A tryptophan sits just ahead of the active-site cysteines of bacterial thioredoxin, and the surface around it is our target.

The target sequence is: MSTAIGEVNDDNFEREVLQSEEPVLVDFWAEWCAPCRALAPTVEALAMDWAERGRVVKLNVDDSPRTTARYDVRGIPTLILFKDGAEIERLLGAASKTEIVRKVDPYMGRNVN

The starting design, a 63-residue minibinder, is: QTYEELVEELREKALKSDTKLYSFADDDKRAYEVIIVDKNGRIIQAEAFLEKEDYEEFVEEYQ

Modelled complex:
Amino acid sequence: MSTAIGEVNDDNFEREVLQSEEPVLVDFWAEWCAPCRALAPTVEALAMDWAERGRVVKLNVDDSPRTTARYDVRGIPTLILFKDGAEIERLLGAASKTEIVRKVDPYMGRNVN
Amino acid sequence: QTYEELVEELREKALKSDTKLYSFADDDKRAYEVIIVDKNGRIIQAEAFLEKEDYEEFVEEYQ
């Protein structure tokens, strides 16, 4: 199902997100979160659309309390875009595909063949 | 953009759009959810809060 989306947690967040050479959009979610489940198809589609321009990863807040607290995530889903080791943009709640693209796409890299 | 700034943007959008908030809380399941819909019934925000206190503040301040 989600072959384009990686998973990250407190143990690998630094390596996979902060030290990434590509922009990384992180989807903060949980199993019990109905809006997160509703957003999932949109996030999967975007991961495929951005494939060579950046990465999309998921972080389960129940499994990763340190990172969740570090970025002051109080509600889910929350999407945070990281680039060059820094938070660049964030979206609260189950935003539309259009809104996510509008905020994130300008920071995604160029296609590399 | 800070959390507080993003929440304020959402509140301003909700006021301009003549929206309605639907909220749900179940302490046993730790479910604290909101859905905001516009006048046409379109969902413009859906969120589950990690802490009950943040949910309560959001619901109270939406009005």

All structures and binding effects here are computed with a model, not measured.

Initially, the binder's third strand makes backbone hydrogen bonds from Ala46, Ala48 and Leu50 to target Ala94, Ile76 and Arg74, respectively, while its first helix covers target Leu92. Each design mutates the best binder so far, called the reference.

The first design combines E9W in the first helix with D54E in the second. Glu9 grazes target Lys103, and Asp54 rests against target Arg74. The pair ranks worse. The model cannot place this binder reliably, so no contacts explain the loss.

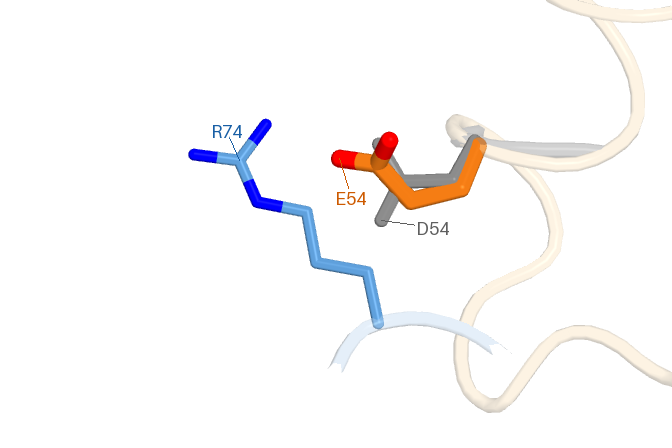
D54E is shown near target Arg74, with the old side chain gray, the new one orange and target residues blue. Here and below, any dashes link polar atoms that lie close in one sampled model; a bond that most other predictions lack is treated as absent in the text.

R30S, in the second strand, and R42T, in a loop, replace arginines that have no lasting target contact. The ranking is essentially unchanged, and both new residues also stay off the target.

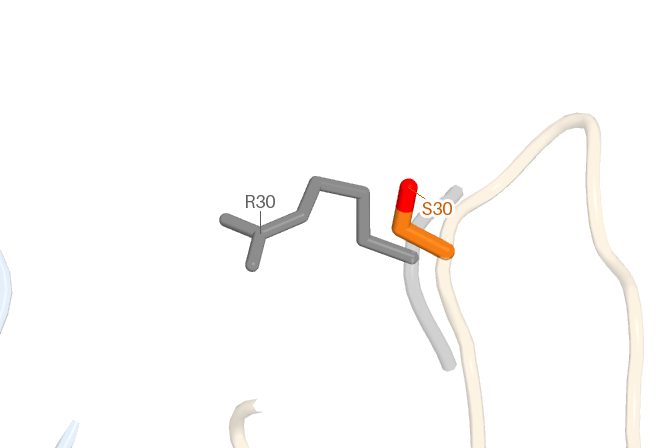
R30S is shown, with no target residue near enough to draw.

R30G revisits that strand position alongside Q45A, which removes a third-strand glutamine hydrogen-bonded to the backbone of target Leu92. The calculation has no clear preference. Gly30 and Ala45 only brush the target, but new hydrogen bonds from binder Glu33 and Glu47 may compensate.

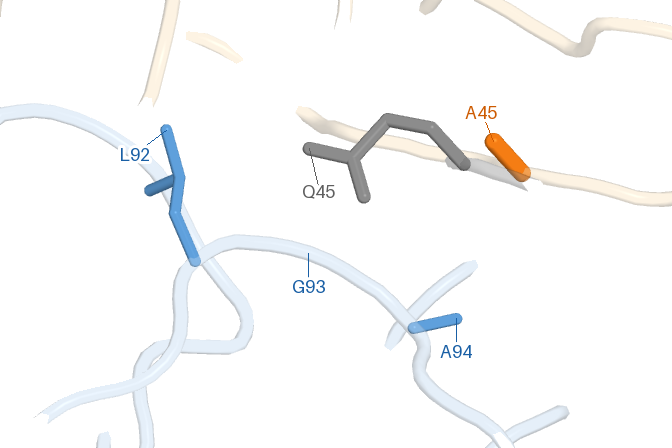
Q45A is shown with target Leu92, Gly93 and Ala94.

E47D and F49L alter the third strand, where Glu47 lies against target Gly75 and Gly93, and Phe49 skims target Trp32, Arg74 and Gly75. This design is disfavored. No dependable complex emerges, and either mutation could be responsible.

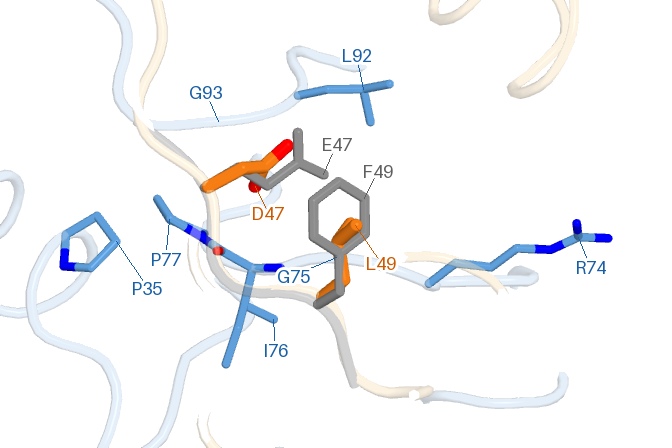
E47D and F49L are shown with target residues including Arg74, Gly75 and Gly93.

Next come E33Q and A46G. Second-strand Glu33 lightly touches target Trp32, Ala34 and Pro35, while Ala46 presses on that proline. The design ranks far better and becomes the reference. Gln33 hydrogen-bonds to the backbone of target Trp32 and Ala34, and Gly46 gives up the proline contact but keeps its bond to target Ala94. An amide can donate hydrogen bonds that a carboxylate cannot, and losing a methyl may let the strand settle closer, though this pair does not separate the two effects.

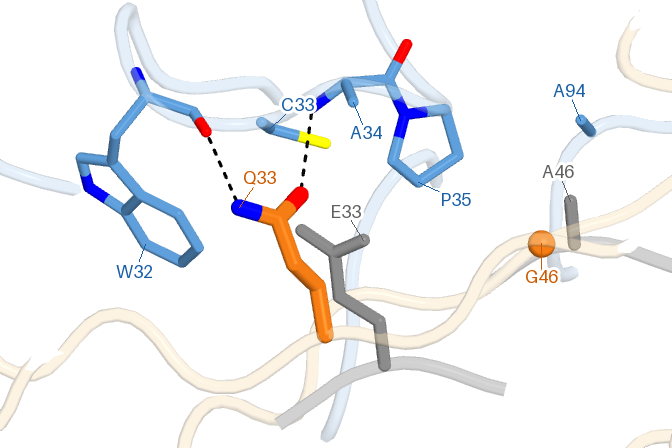
A46G and E33Q are shown with target Trp32, Cys33, Ala34, Pro35 and Ala94.

Y22W changes a first-strand residue outside the interface, and A31I enlarges a second-strand residue touching target Trp32. The result is expected to be a stronger binder, and both mutations are kept. Trp22 makes no steady contact, whereas Ile31 stays against the target tryptophan. Fuller hydrophobic coverage of that ring is a plausible, unproven cause.

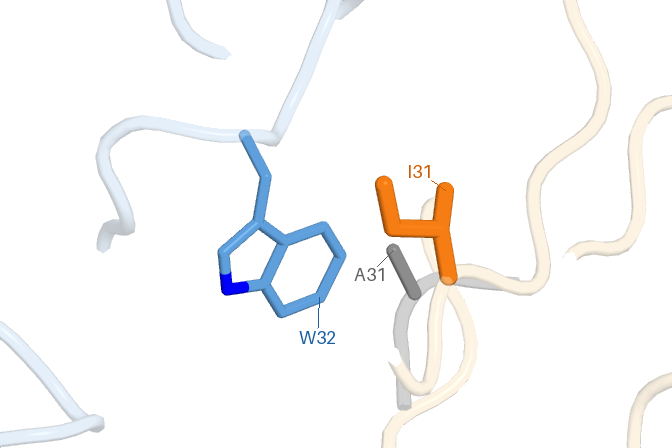
A31I is shown beside target Trp32.

S17R alters a loop residue with no target partner, while Q45V replaces a glutamine now lying on target Gly93 and Ala94 and bonded to the latter's backbone. The design ranks lower. Neither new residue engages the target, and the lost glutamine contacts may matter, despite a new salt bridge from binder Lys13 to target Glu99.

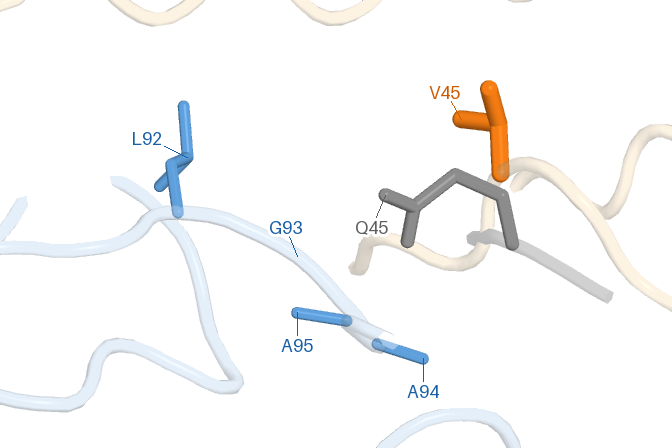
Q45V is shown with target Leu92 through Ala95.

In S23A and I44V, first-strand Ser23 is clear of the target and third-strand Ile44 just reaches target Ala94. The ranking holds level. Valine keeps that marginal touch, suggesting that these positions contribute little.

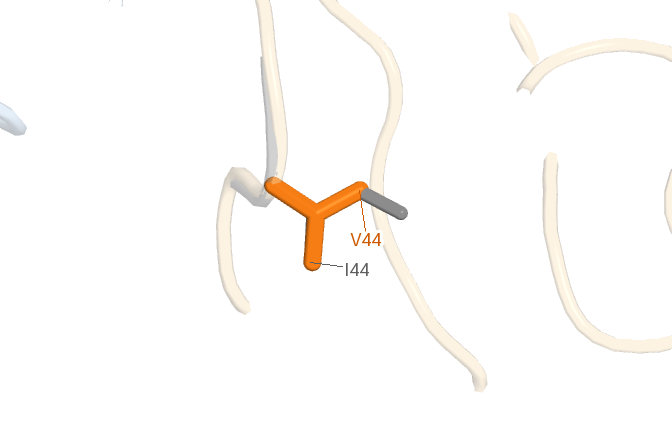
I44V is shown, with no target residue within drawing distance.

T2M accompanies D54E. Thr2, near the binder's amino terminus, grazes target Leu92, and Asp54 now forms a salt bridge with target Arg74. Together they are expected to hurt. Glu54 retains the bridge, but Met2 has no steady contact, binder Gln1 leaves target Leu92, and binder Leu6 leaves target Gly93. Both designs containing Glu54 rank lower, hinting that length matters as well as charge, although neither isolates it.

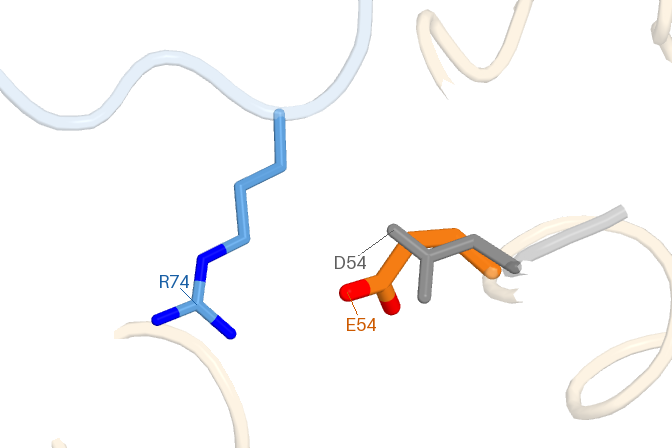
D54E is shown beside target Arg74.

Y3D and D54S change two partners of target Arg74: the first-helix tyrosine against it and the aspartate paired with its charge. This design ranks far worse. Neither replacement holds a target contact, so the arginine's loss of both aromatic and acidic neighbors is the likely cost.

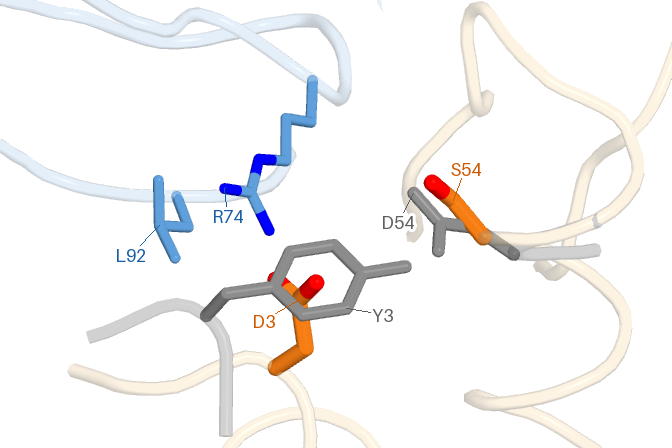
Y3D and D54S are shown with target Arg74 and Leu92.

Y3F removes that tyrosine's hydroxyl, while L50F enlarges a loop leucine nestled among target Trp32 and Val73 through Ile76. The calculation disfavors the pair. Phe3 touches target Arg74 and Leu92, and Phe50 reaches target Val61 and Thr68 but leaves Trp32. The extra reach may not repay the lost tryptophan contact, though the missing hydroxyl could also count.

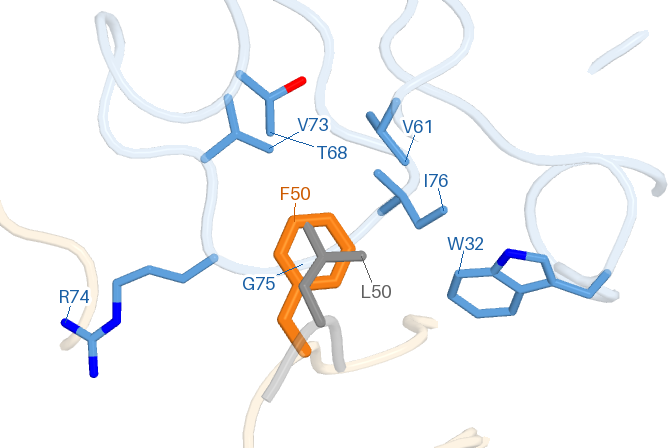
L50F is shown with target residues including Trp32, Val61, Thr68 and Ile76.

I43R replaces a loop residue resting on target Ala38, and D54Y replaces the acidic partner of target Arg74. The ranking falls sharply. With no reliable binding geometry, we can only suspect the lost charge pair or the added bulk.

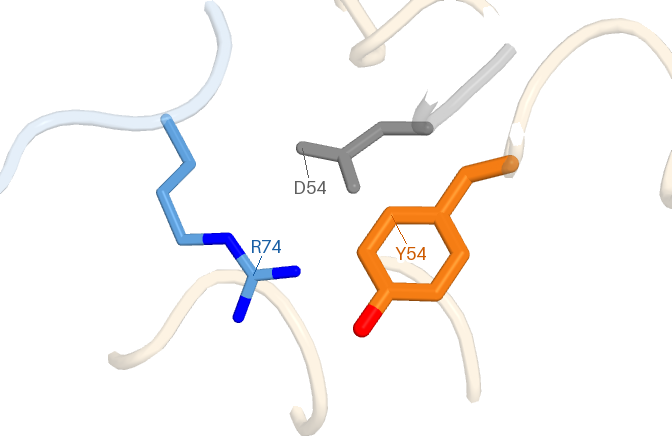
D54Y is shown near target Arg74, with the variant laid onto the earlier design's pose.

I43V trims the same loop residue, and E47L makes the side chain over target Gly75 hydrophobic. The design ranks about even with the reference, which stays. Leu47 touches target Gly75, Ile76 and Leu92, while Val43 loses target Ala38, so a gain and a loss may cancel.

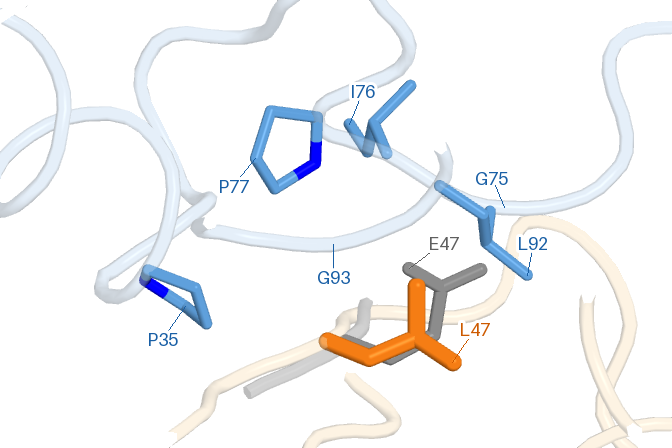
E47L is shown with target residues including Gly75, Ile76 and Leu92.

I31W and A48Y put aromatic rings at two positions touching target Trp32; Ala48 also meets target Cys33 and bonds to Ile76. A much weaker binder is expected. The model finds no convincing placement, perhaps because rings this large cannot fit where the two backbones meet.

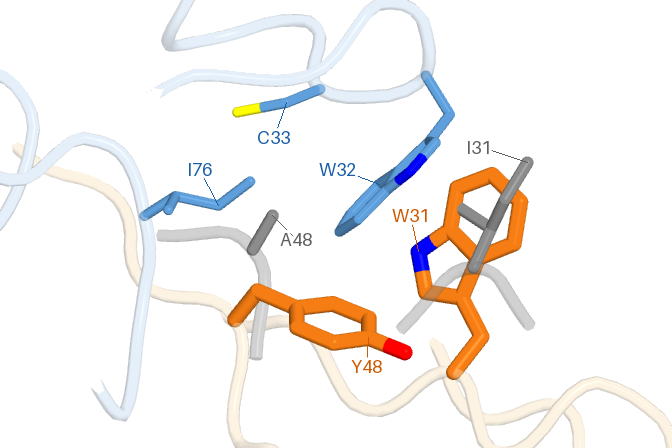
A48Y and I31W are shown with target Trp32, Cys33 and Ile76.

Q45A and G46A place alanines at two strand positions that hydrogen-bond to target Ala94. The calculation strongly disfavors them. Ala45 scarcely reaches that residue, while Ala46 keeps its backbone bond and again presses on target Pro35. Since Q45A is tolerated earlier, albeit in another background, suspicion falls on the restored methyl at position 46.

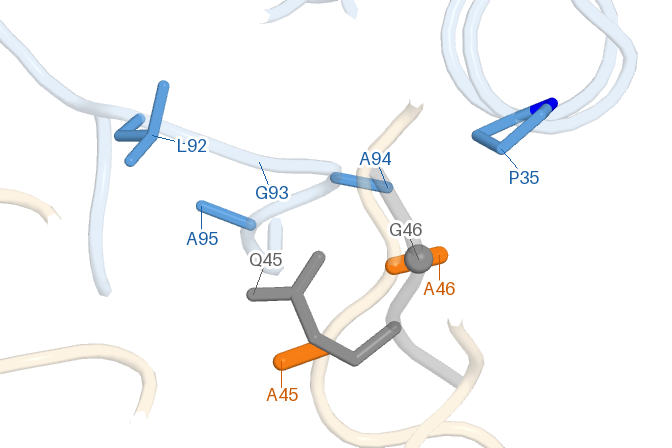
G46A and Q45A are shown with target Pro35 and Leu92 through Ala95.

Q45V now joins E47I, replacing the glutamine on target Gly93 and Ala94 and the glutamate on target Gly75. This design ranks higher and is the new reference. Val45 has no steady contact, but Ile47 spans target Gly75 and Leu92, and binder Glu4 gains a salt bridge to target Arg74. Because Q45V also appears in a disfavored design, isoleucine is the likelier contributor, its branched hydrophobic side chain suiting both a strand and this nonpolar patch.

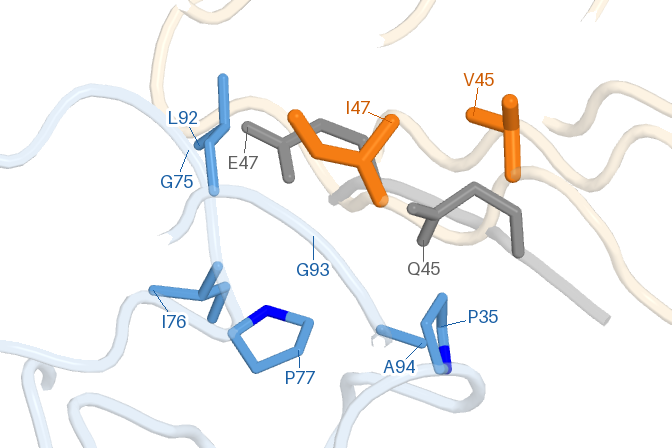
E47I and Q45V are shown with target residues including Gly75, Leu92 and Ala94.

T2S and E57R, near the amino terminus and in the second helix, change residues currently without target partners. The ranking hardly moves. Ser2 remains free, and Arg57 approaches the like charge of target Arg74 without an evident penalty.

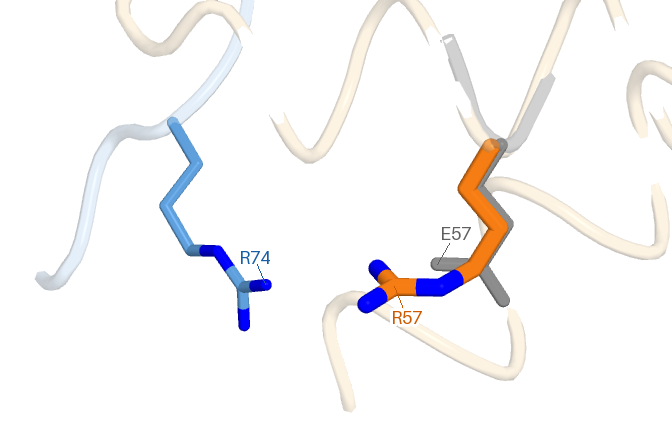
E57R is shown near target Arg74.

Y3A and V7W move aromatic bulk along the first helix, where Tyr3 lies on target Arg74 and Leu92 and Val7 only brushes Leu92. The result ranks far lower. Trp7 reaches both target residues, but Ala3 merely grazes target Asp72, and binder Gln1 and Glu4 lose their polar links. A ring one turn away apparently cannot stand in for the tyrosine.

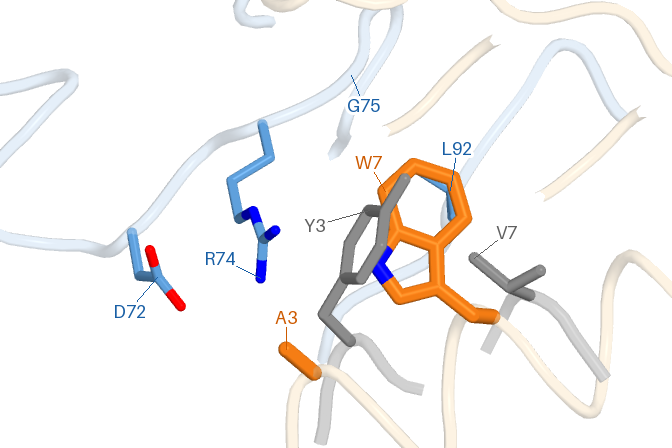
Y3A and V7W are shown with target Asp72, Arg74, Gly75 and Leu92.

E8A and E60K replace one glutamate in each helix, neither in steady contact with the target. The calculation is indifferent, probably because the replacements also lie outside the interface.

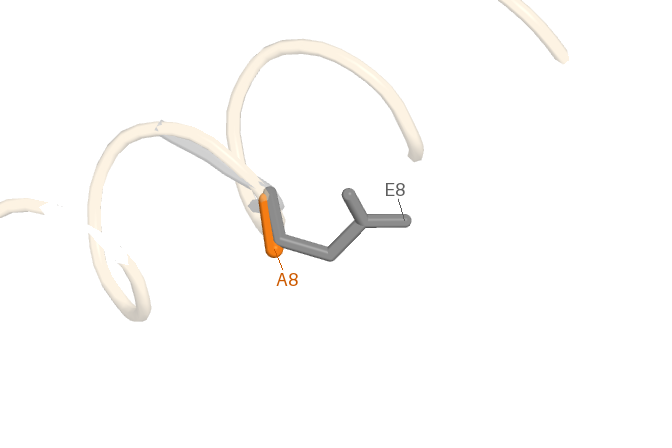
E8A is shown, with no target residue close enough to appear.

The best design overall carries Y22W, A31I, E33Q, Q45V, A46G and E47I. It ranks far better than the start, and its interface is predicted with confidence.

Its sequence is: QTYEELVEELREKALKSDTKLWSFADDDKRIYQVIIVDKNGRIIVGIAFLEKEDYEEFVEEYQ

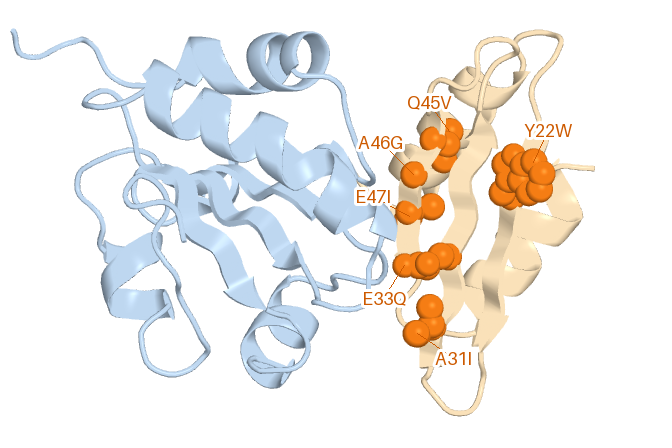
The final complex is shown with the target pale blue, the binder pale orange and side chains that differ from the start as orange spheres.

The predictions favor a binder whose positions 46, 48 and 50 pair backbone to backbone with target Ala94, Ile76 and Arg74. Along that stretch they prefer glycine at 46, isoleucine at 47, a small alanine at 48 and leucine at 50. Beside it, they favor hydrophobic Ile31 against target Trp32 and the Gln33 amide at the backbone of target Ala34. Target Arg74 is best accompanied by aromatic Tyr3 and acidic Glu4 and Asp54, while binder Leu6 and Leu10 cover target Leu92. Since the mutations come in pairs, these assignments remain inferences. The calculations argue against adding a side chain at 46, crowding target Trp32 with large rings, or stripping target Arg74 of its aromatic and acidic partners.